# Fitting an antibody to the charged and greasy surface of a head-to-tail stopper

This site on the head-to-tail stopper protein of Caudoviricetes mixes two kinds of chemistry. Aromatic rings, valines and methionines offer nonpolar surface to bury, but among them lie arginines and glutamates, which are costly to strip of water without a polar partner. A binder must accommodate both across a set of strands, loops and a stretch of helix.

Target sequence: MKQPTMYQHVKLDPAAAAEVGKANLAAEVWTVEFIRPTKQDVVLVNTADAREGKGHMRRLERVPFSALIPAE

Starting antibody Fv: VH: EVQLVESGGGLIQPGGSLRLSCAASGLKLRDYHMSWVRQAPGKGLEWVSVLHLAGYTYYAGSVKGRFTISRDNSKNTLYLQMNSLRAEDTAVYYCARFAQDDNLGVWGQGTTVTVSS VL: DIQMTQSPSSLSASVGDRVTITCRASQSDDSTLNWYQQKPGKAPKLLIYADTSLQSGVPSRFSGSGSGTDFTLTISSLQPEDFATYYCQQIDPDNKSTFGPGTKVDIK

Here is the predicted structure of the unmutated complex.
């Protein structure tokens, strides 16, 4: 993905997720919750976890733009 | 149009409590990080608290343990519960969504809290 | 805990001057930096977000530069409406924030 935006819903590219051993997360939808344009990376929170307000929230840090695809 | 409107400010004695409200329109508060920022008379901006979109809360050291940020999603309203108020808490209080991307920044007009004997 | 400084604390300048304001963070902490303008009695107005990005609708005479711990806001040709107080703001990956102490830009 060239330029993700804050609060955008994204998925992990399946090939990128598999490469780092996270293939099981490729179907999940994530929300961009922090963006560093100069580093070309983001922090993601699992969209469903954030909406449910659970005590444990799946969060991925320093995810490169290249690993992201738009959700739907 | 996105708007944030603060209310609940007033005059209170030291040691008292006050709850500020921030009514939002044109955005759902649950979808964003939302912050409180204050400004004492003649002084600079001071970040007070954030409610992370995932529900985590963080506080400036000067207010931790005394202030609580919360949200009511059904009323689309952000709150700041302020307990054990001190003279140094005297300020205009703003609610805000900070911009980390183009056109995302929005601030309310502020509500004034005065802590005085 | 991030400490933010700004230099100078105040300055006097004439219309047409080039103005530079610096902001320094005690540590970089994977954060981003915003710049705001504030006039008396009003909420702050965003100028620059994410270190160097110009907010839509802000005049191009404003620019942000720097990275890591050292950042600069530049006004290339000061206009009468630019006399105000300027703040930097650091936002970390947990969305905690710290504002700089401000720089007042006065006429003359």
């Amino acid at each position: 993905m060239k330029q993700p935006t804050m609060y955008q819903h994204v998925k992990l590219d399946p090939a990128a997720a598999a490469e780092v051993g996270k293939a099981n997360l490729a179907a999940e939808v994530w929300t961009v919750e922090f963006i560093r344009p100069t580093k070309q990376d983001v922090v993601l929170v699992n969209t469903a976890d954030a909406r449910e307000g659970k005590g444990h929230m799946r969060r991925l840090e320093r995810v490169p733009f290249s690993a992201l695809i738009p959700a739907e | 149009e996105v708007q944030l409107v603060e209310s609940g400010g007033g005059l209170i004695q030291p040691g008292g409590s006050l709850r500020l409200s921030c009514a939002a329109s044109g955005l759902k508060l649950r979808d964003y990080h939302m912050s409180w920022v204050r400004q004492a008379p003649g002084k600079g901006l001071e970040w007070v608290s954030v409610l992370h979109l995932a529900g985590y809360t963080y506080y400036a050291g000067s207010v931790k343990g005394r202030f609580t940020i919360s949200r009511d999603n059904s009323k689309n309203t952000l709150y700041l519960q302020m307990n054990s108020l001190r003279a140094e808490d005297t300020a205009v209080y703003y609610c805000a969504r900070f911009a980390q991307d183009d056109n995302l920044g929005v601030w309310g007009q502020g509500t004034t809290v005065t802590v005085s004997s | 805990d991030i400490q933010m400084t700004q230099s100078p604390s105040s300055l006097s300048a004439s219309v047409g001057d080039r103005v530079t304001i610096t902001c320094r963070a005690s540590q970089s902490d994977d954060s981003t930096l915003n710049w705001y303008q504030q006039k008396p009695g009003k909420a702050p107005k965003l100028l620059i977000y994410a270190d160097t990005s110009l907010q839509s609708g802000v005049p191009s005479r404003f620019s942000g530069s720097g990275s890591g711990t050292d950042f600069t806001l530049t006004i290339s040709s000061l206009q009468p409406e630019d006399f105000a107080t300027y703040y930097c703001q650091q936002i970390d990956p947990d969305n905690k924030s710290t504002f700089g102490p401000g720089t007042k830009v006065d006429i003359k």

Binder residues carry H: for the heavy chain or L: for the light chain, target residues have no prefix, and numbering is sequential along each chain. All structures and outcomes here come from computation, and none was measured experimentally.

In the starting model, the heavy chain covers M6, Y7, E33 and M57, while light-chain aspartates pair with R36, R59 and R62. Each design is made from the best so far, the incumbent, and compared with it. Mutations carry forward only when their design becomes the incumbent.

## Design 1: H:D31G/H:Y32T/H:A54F

H:D31G/H:Y32T/H:A54F is predicted to be severely damaging. In the incumbent, H:Y32 of CDR-H1 rests against Y7, H:D31 grazes it, and H:A54 of CDR-H2 meets M57. The mutant cannot be placed reliably on the target. Lost aromatic packing and crowding near M57 are plausible causes, but there are no trustworthy new contacts to check.

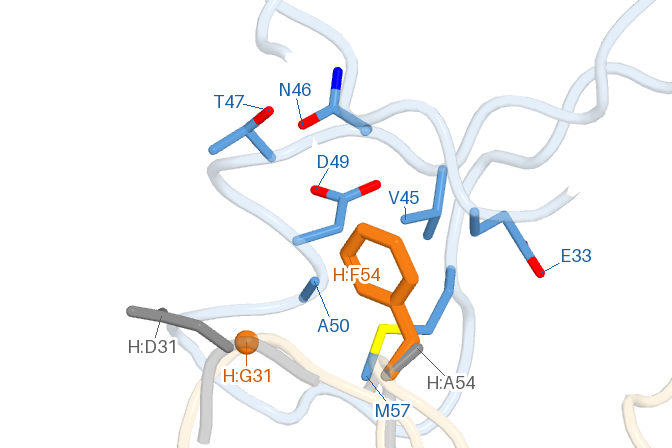
H:A54F and H:D31G are laid onto the earlier pose near E33, V45, A50 and M57, with old side chains gray, new ones orange and target residues blue. These views use one predicted model apiece and draw its polar contacts as dashes; the text follows the consensus of the predictions, so the two can differ.

## Design 2: H:Y32H/L:P93I

H:Y32H/L:P93I is predicted to be beneficial and becomes the incumbent. Histidine preserves the packing against Y7. In CDR-L3, isoleucine trades proline's contact with F34 for V43 and E61, keeping the backbone hydrogen bond to R59, while L:T32 picks up F34. The branched side chain may cover these strands better, although neither mutation is tested alone.

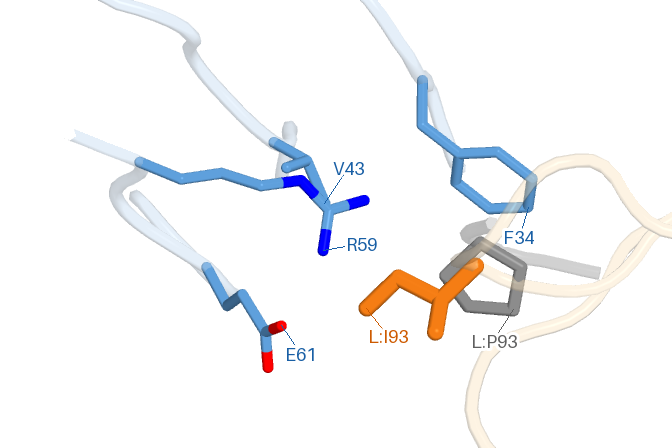
L:P93I is shown with F34, V43, R59 and E61.

## Design 3: H:A54N/H:Y56L/H:D101Y/L:S31Y

H:A54N/H:Y56L/H:D101Y/L:S31Y is expected to be a much weaker binder. H:N54 loses A50, and H:L56 loses M57. In CDR-H3, H:D101 packs against T5 and M6 and hydrogen-bonds to the M6 backbone, whereas tyrosine only skims that stretch. L:Y31 adds little, so the losses probably go uncompensated.

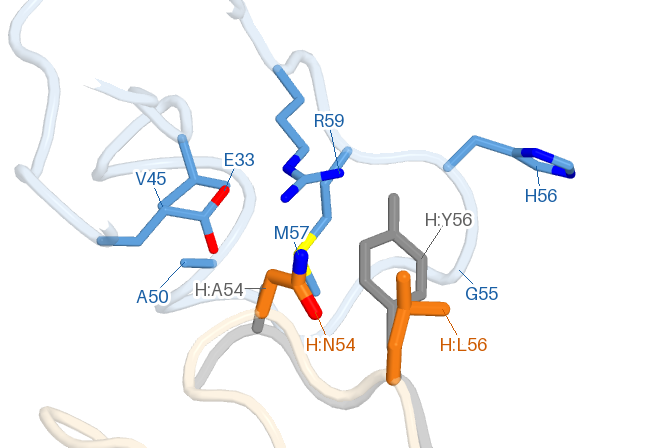
H:A54N and H:Y56L appear with A50, M57 and R59.

## Design 4: H:H33T/H:A54M/L:T32D

H:H33T/H:A54M/L:T32D is expected to hurt badly, and no dependable complex emerges. The incumbent's H:H33 packs against and hydrogen-bonds with both Y7 and E33, a span that threonine may be too short to cover. The design also enlarges H:A54 and puts a charge where L:T32 meets F34 and R36, so the cause remains uncertain.

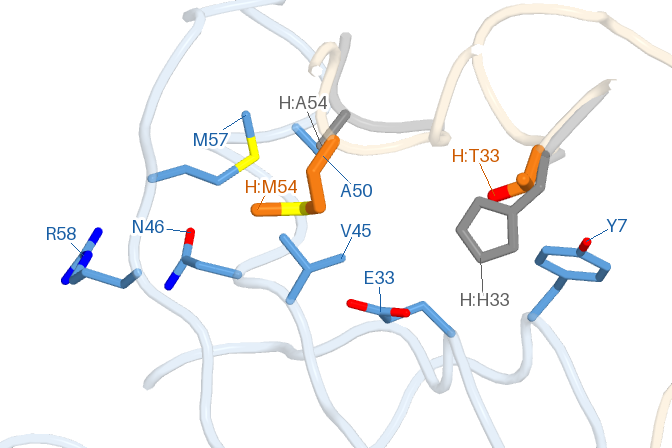
H:A54M and H:H33T are overlaid on the earlier pose beside Y7, E33, A50 and M57.

## Design 5: H:H52K/H:L53N/L:D30Q/L:I93Y

The prediction for H:H52K/H:L53N/L:D30Q/L:I93Y is strongly deleterious, with no reliable binding geometry. It replaces a histidine bonded to E33, makes a nonpolar contact with Y7 polar, and puts a large ring beside V43. It also removes the CDR-L1 charge that pairs with R36 and R62. These effects cannot be separated here.

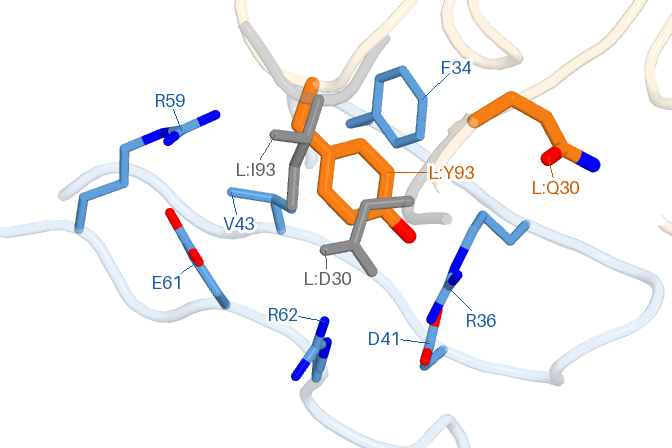
L:I93Y and L:D30Q are placed on the earlier pose near R36, V43, E61 and R62.

## Design 6: H:Y56D/L:D94I

H:Y56D/L:D94I is predicted to be neutral, so the incumbent stays. The salt bridge from L:D94 to R59 disappears, but H:D56 forms its own with that arginine while giving up tyrosine's packing against M57. Supplying the charge from the other chain may roughly balance the losses.

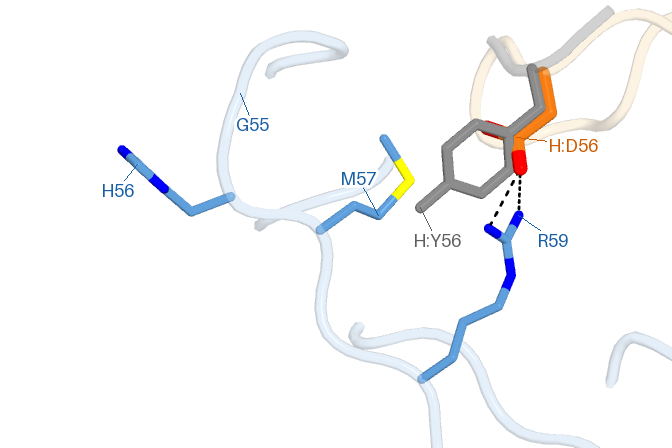
H:Y56D is drawn with the target's G55, H56, M57 and R59.

## Design 7: H:H32F/H:A54W/L:D94E

Much weaker binding is expected from H:H32F/H:A54W/L:D94E, whose placement on the target is uncertain. Phenylalanine keeps a ring at the position facing Y7, and glutamate keeps the charge that pairs with R59. Tryptophan is the most drastic change and may not fit where alanine meets A50 and M57.

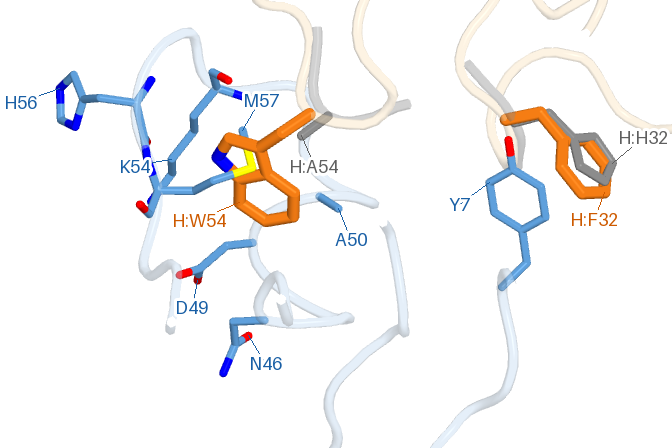
H:A54W and H:H32F are superimposed on the earlier pose with Y7, A50 and M57.

## Design 8: H:L53S/H:A54P/L:T32P/L:D51Q

H:L53S/H:A54P/L:T32P/L:D51Q is predicted to be damaging. Serine hydrogen-bonds to E33 but gives up leucine's packing against Y7, while H:P54 adds contacts with E33 and V45. L:P32 loses R36, and L:Q51 has no stable partner. H:L104 also loses M6 and Y7, suggesting that the new contacts do not repay uncovering this nonpolar patch.

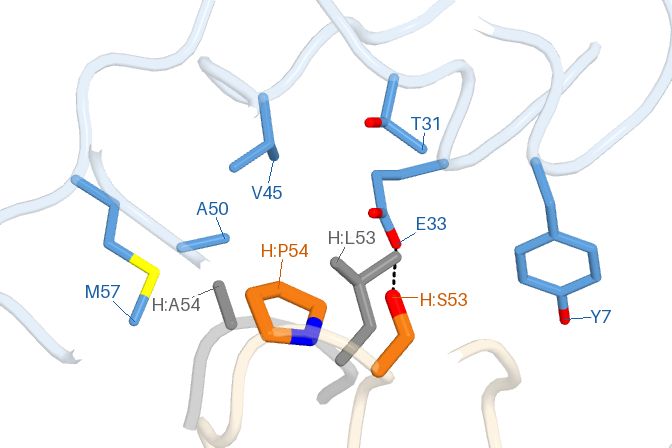
H:A54P and H:L53S are shown among Y7, E33, V45, A50 and M57.

## Design 9: H:L104N/L:A50G/L:I91T/L:D94E

H:L104N/L:A50G/L:I91T/L:D94E is expected to hurt greatly and gives no credible pose. Three mutations remove nonpolar surface: H:L104 covers M6 and Y7, L:A50 meets P37, and L:I91 brushes F34. Poorer hydrophobic burial is a reasonable inference, though lengthening the acid that faces R59 could contribute.

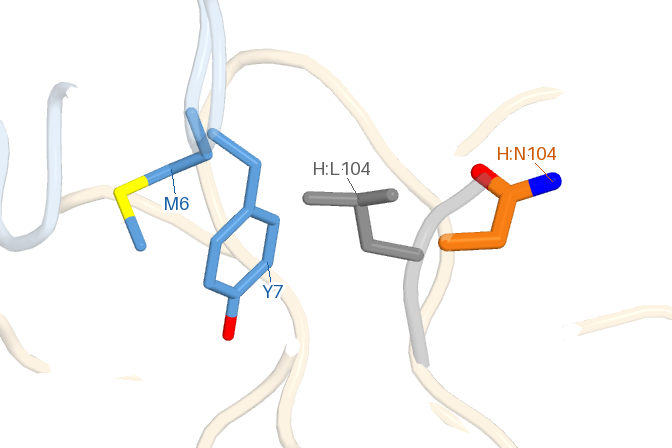
H:L104N is laid onto the earlier pose next to M6 and Y7.

## Design 10: H:D31F/L:S31R/L:N95Y

H:D31F/L:S31R/L:N95Y is predicted to be highly deleterious. Position 31 of each chain stays at the fringe of the interface. L:Y95 gains packing against M6 and F34 but forfeits asparagine's hydrogen bond to E33. Depriving that glutamate of a partner may be costly, although the contacts do not clearly explain so large a drop.

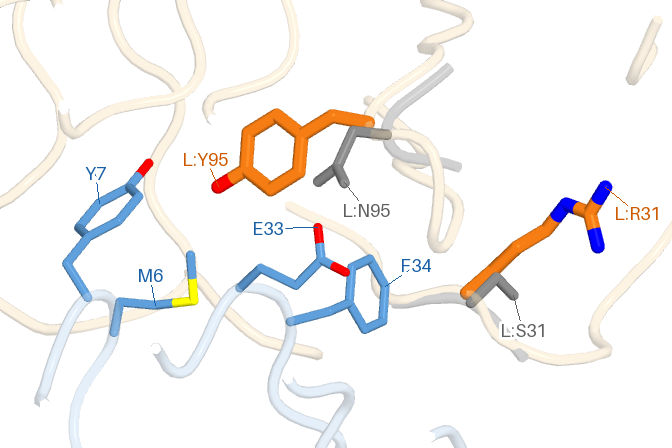
L:N95Y and L:S31R appear beside M6, Y7, E33 and F34.

## Design 11: L:D30G/L:I93V

L:D30G/L:I93V is expected to be a far weaker binder, and its complex cannot be modelled with confidence. Valine trims one carbon from the side chain touching V43 and E61. Glycine deletes the carboxylate bridging R36 and R62, which seems the more serious loss.

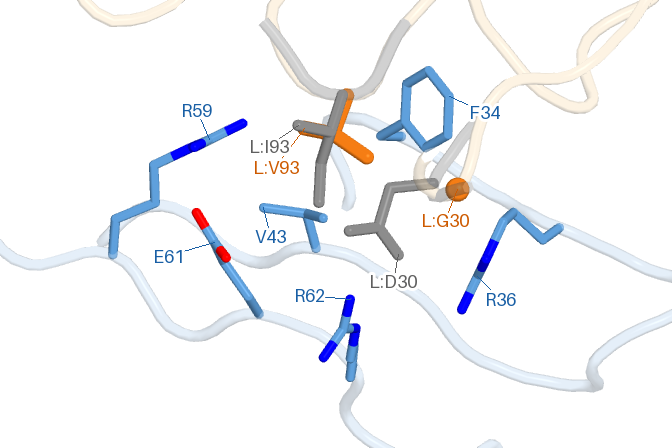
L:I93V and L:D30G are overlaid on the earlier pose with R36, V43, E61 and R62.

## Design 12: L:D51E/L:D92N/L:D94N

L:D51E/L:D92N/L:D94N is predicted to be advantageous, and all three mutations enter the incumbent. In CDR-L2, glutamate's extra methylene turns a glancing contact with T38 into a hydrogen bond. L:N92 stays marginal to F34, and L:N94 gives up the salt bridge to R59, which therefore appears dispensable. H:Q100 also gains a hydrogen bond to the I35 backbone. The new bonds or the reduced negative charge on CDR-L3 could explain the gain.

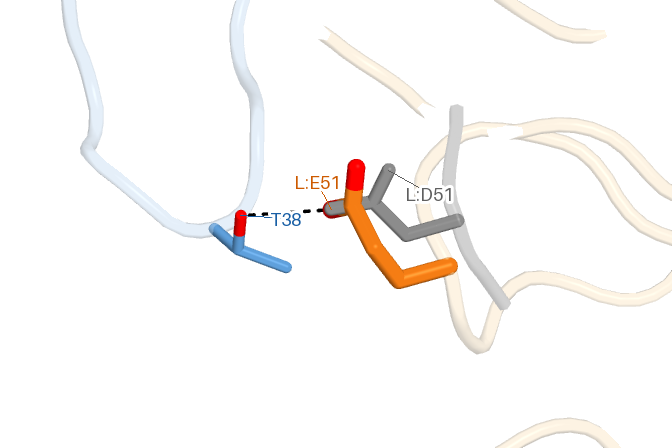
L:D51E is shown with T38.

## Design 13: H:H32L/H:H33M/L:A50L

For H:H32L/H:H33M/L:A50L, the predicted effect is very damaging. Packing against Y7, E33 and P37 survives, but methionine cannot reproduce histidine's hydrogen bond to the E33 backbone. The bonds from L:E51 to T38 and L:N95 to E33 also vanish. Packing alone apparently cannot replace these polar links.

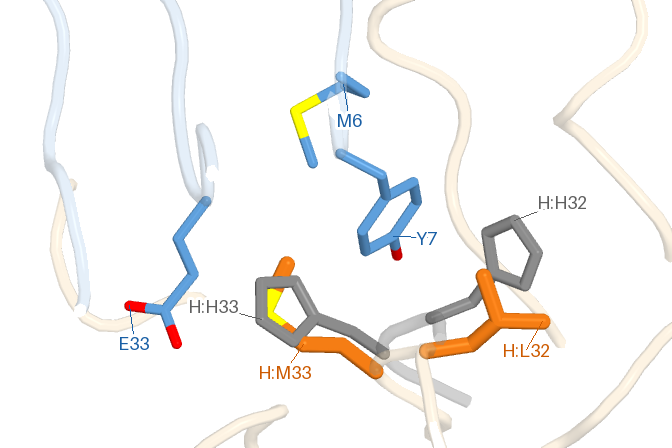
H:H33M and H:H32L are drawn with M6, Y7 and E33.

## Design 14: H:D31Y/L:D30E

H:D31Y/L:D30E is expected to hurt severely, leaving no trustworthy pose. In this incumbent, H:D31 forms a salt bridge with R51 that tyrosine cannot keep. Glutamate preserves the charge of L:D30, but its extra length may misalign it with R36 and R62. Either change could be responsible.

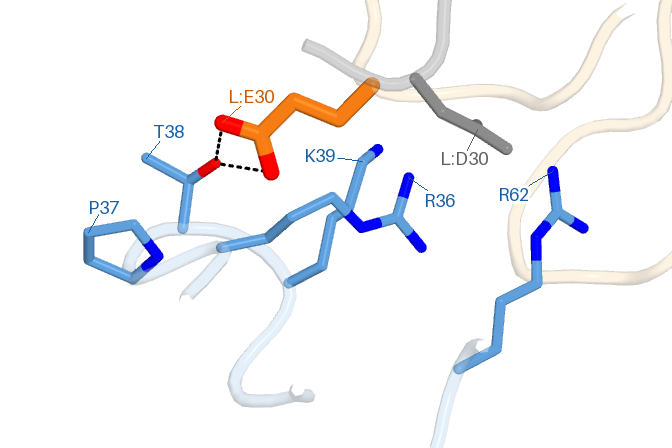
L:D30E appears with R36, P37, T38, K39 and R62.

## Design 15: H:Y56F/H:L104A/L:S31R/L:N95I

H:Y56F/H:L104A/L:S31R/L:N95I is predicted to be strongly deleterious, and the binding geometry is unresolved. Alanine shortens the side chain covering M6 and Y7, while isoleucine removes the amide that bonds to E33. Both echo earlier setbacks, though the changes beside M57 and at the peripheral L:S31 cannot be excluded.

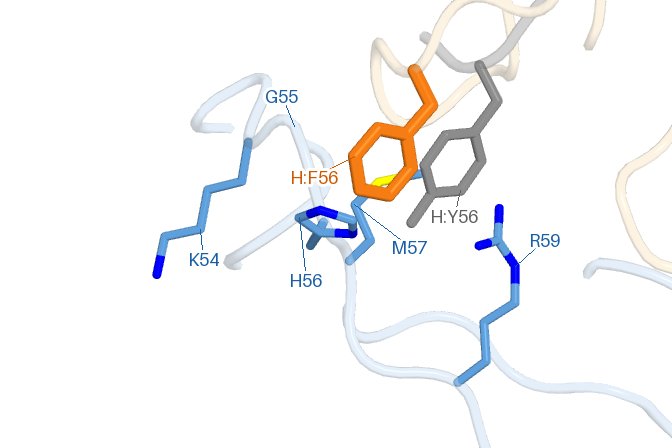
H:Y56F is shown near the target's H56, M57 and R59.

## Design 16: H:H52K/H:L53F/H:A54S/H:Y56T

H:H52K/H:L53F/H:A54S/H:Y56T is expected to be a stronger binder and takes over as incumbent. Lysine turns the hydrogen bond with E33 into a salt bridge, despite lying near the positive R59. Phenylalanine keeps Y7 and E33 and extends to T31, V45 and A50. The small H:S54 retains A50 and M57, H:T56 only brushes M57, and L:N94 gains a hydrogen bond to R59.

Charge pairing and broader packing plausibly work together in this remodelled CDR-H2. H:H52K also occurs in design 5, a reminder that a poor combination does not condemn each of its members.

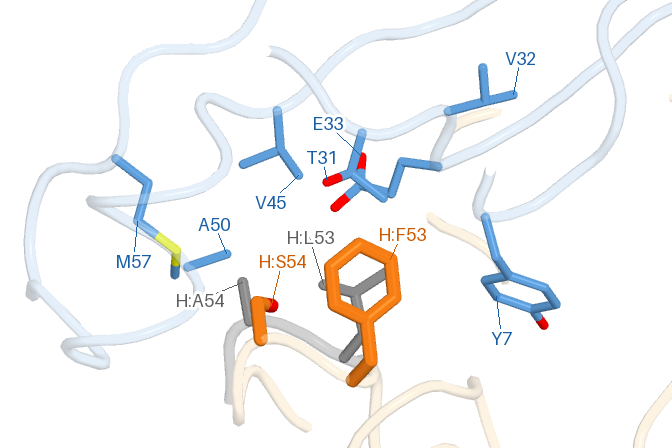
H:L53F and H:A54S are drawn among Y7, T31, E33, V45, A50 and M57.

## Design 17: L:N92Y/L:I93V/L:N94S

L:N92Y/L:I93V/L:N94S is predicted to be tolerated, with no clear gain, and the incumbent remains. L:Y92 stays peripheral, and valine keeps F34 and V43 but loses E61. Positions L:93 and L:94 both lose their hydrogen bonds to R59, while L:T32 regains F34. Tolerance of valine here points toward L:D30G as the main problem in design 11, although the backgrounds differ.

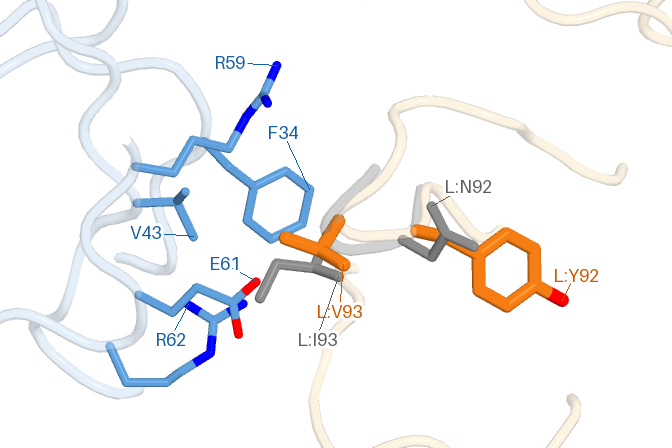
L:I93V and L:N92Y appear with F34, V43, R59 and E61.

## Design 18: H:H32F/L:D30Q

A much weaker binder is expected from H:H32F/L:D30Q. Glutamine still lies against R36 and R62 but cannot form salt bridges, suggesting that charge matters beyond simple contact. Phenylalanine keeps Y7, yet H:L104 loses M6 and Y7 and H:R30 loses its packing against R51, so the heavy-chain mutation may share the blame.

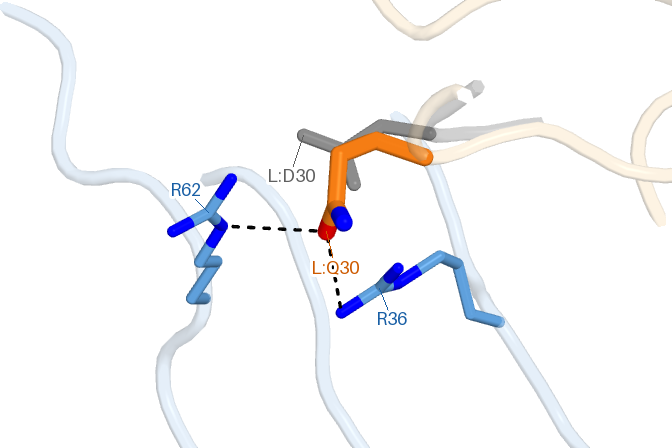
L:D30Q is shown with R36 and R62.

## What this target wants from a binder

Design 16 is the best overall, predicted to be a far stronger binder than the start, with a confidently modelled interface. It carries H:Y32H/H:H52K/H:L53F/H:A54S/H:Y56T and L:D51E/L:D92N/L:P93I/L:D94N.

Final sequence: VH: EVQLVESGGGLIQPGGSLRLSCAASGLKLRDHHMSWVRQAPGKGLEWVSVLKFSGTTYYAGSVKGRFTISRDNSKNTLYLQMNSLRAEDTAVYYCARFAQDDNLGVWGQGTTVTVSS VL: DIQMTQSPSSLSASVGDRVTITCRASQSDDSTLNWYQQKPGKAPKLLIYAETSLQSGVPSRFSGSGSGTDFTLTISSLQPEDFATYYCQQININNKSTFGPGTKVDIK

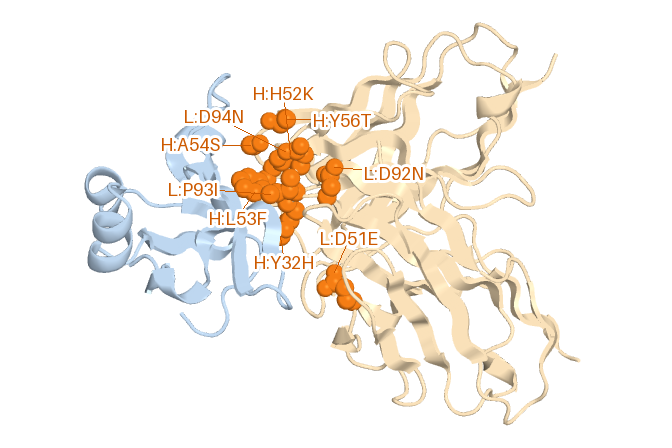
The whole final complex shows the target in pale blue, the binder in pale orange and side chains that differ from the start as orange spheres.

Because every design changes several residues, preferences at single positions are inferences. Around M6 and Y7, the predictions favor nonpolar cover from H:L104, histidines at H:32 and H:33, and a hydrogen bond from H:D101 to the target backbone. Around E33, they favor polar partners in H:H33, H:K52 and L:N95, with the broad ring of H:F53 alongside and a small residue at H:54.

On the light chain, they favor aspartate at L:30 for R36 and R62, a branched aliphatic residue at L:93 for F34 and V43, and a side chain at L:51 that can hydrogen-bond to T38. An acid at L:94 and a ring at H:56 appear optional.

The predictions argue against adding bulk at H:54, replacing L:D30, making H:L104 small or polar, and trading the hydrogen bonds around E33 for nonpolar contact alone.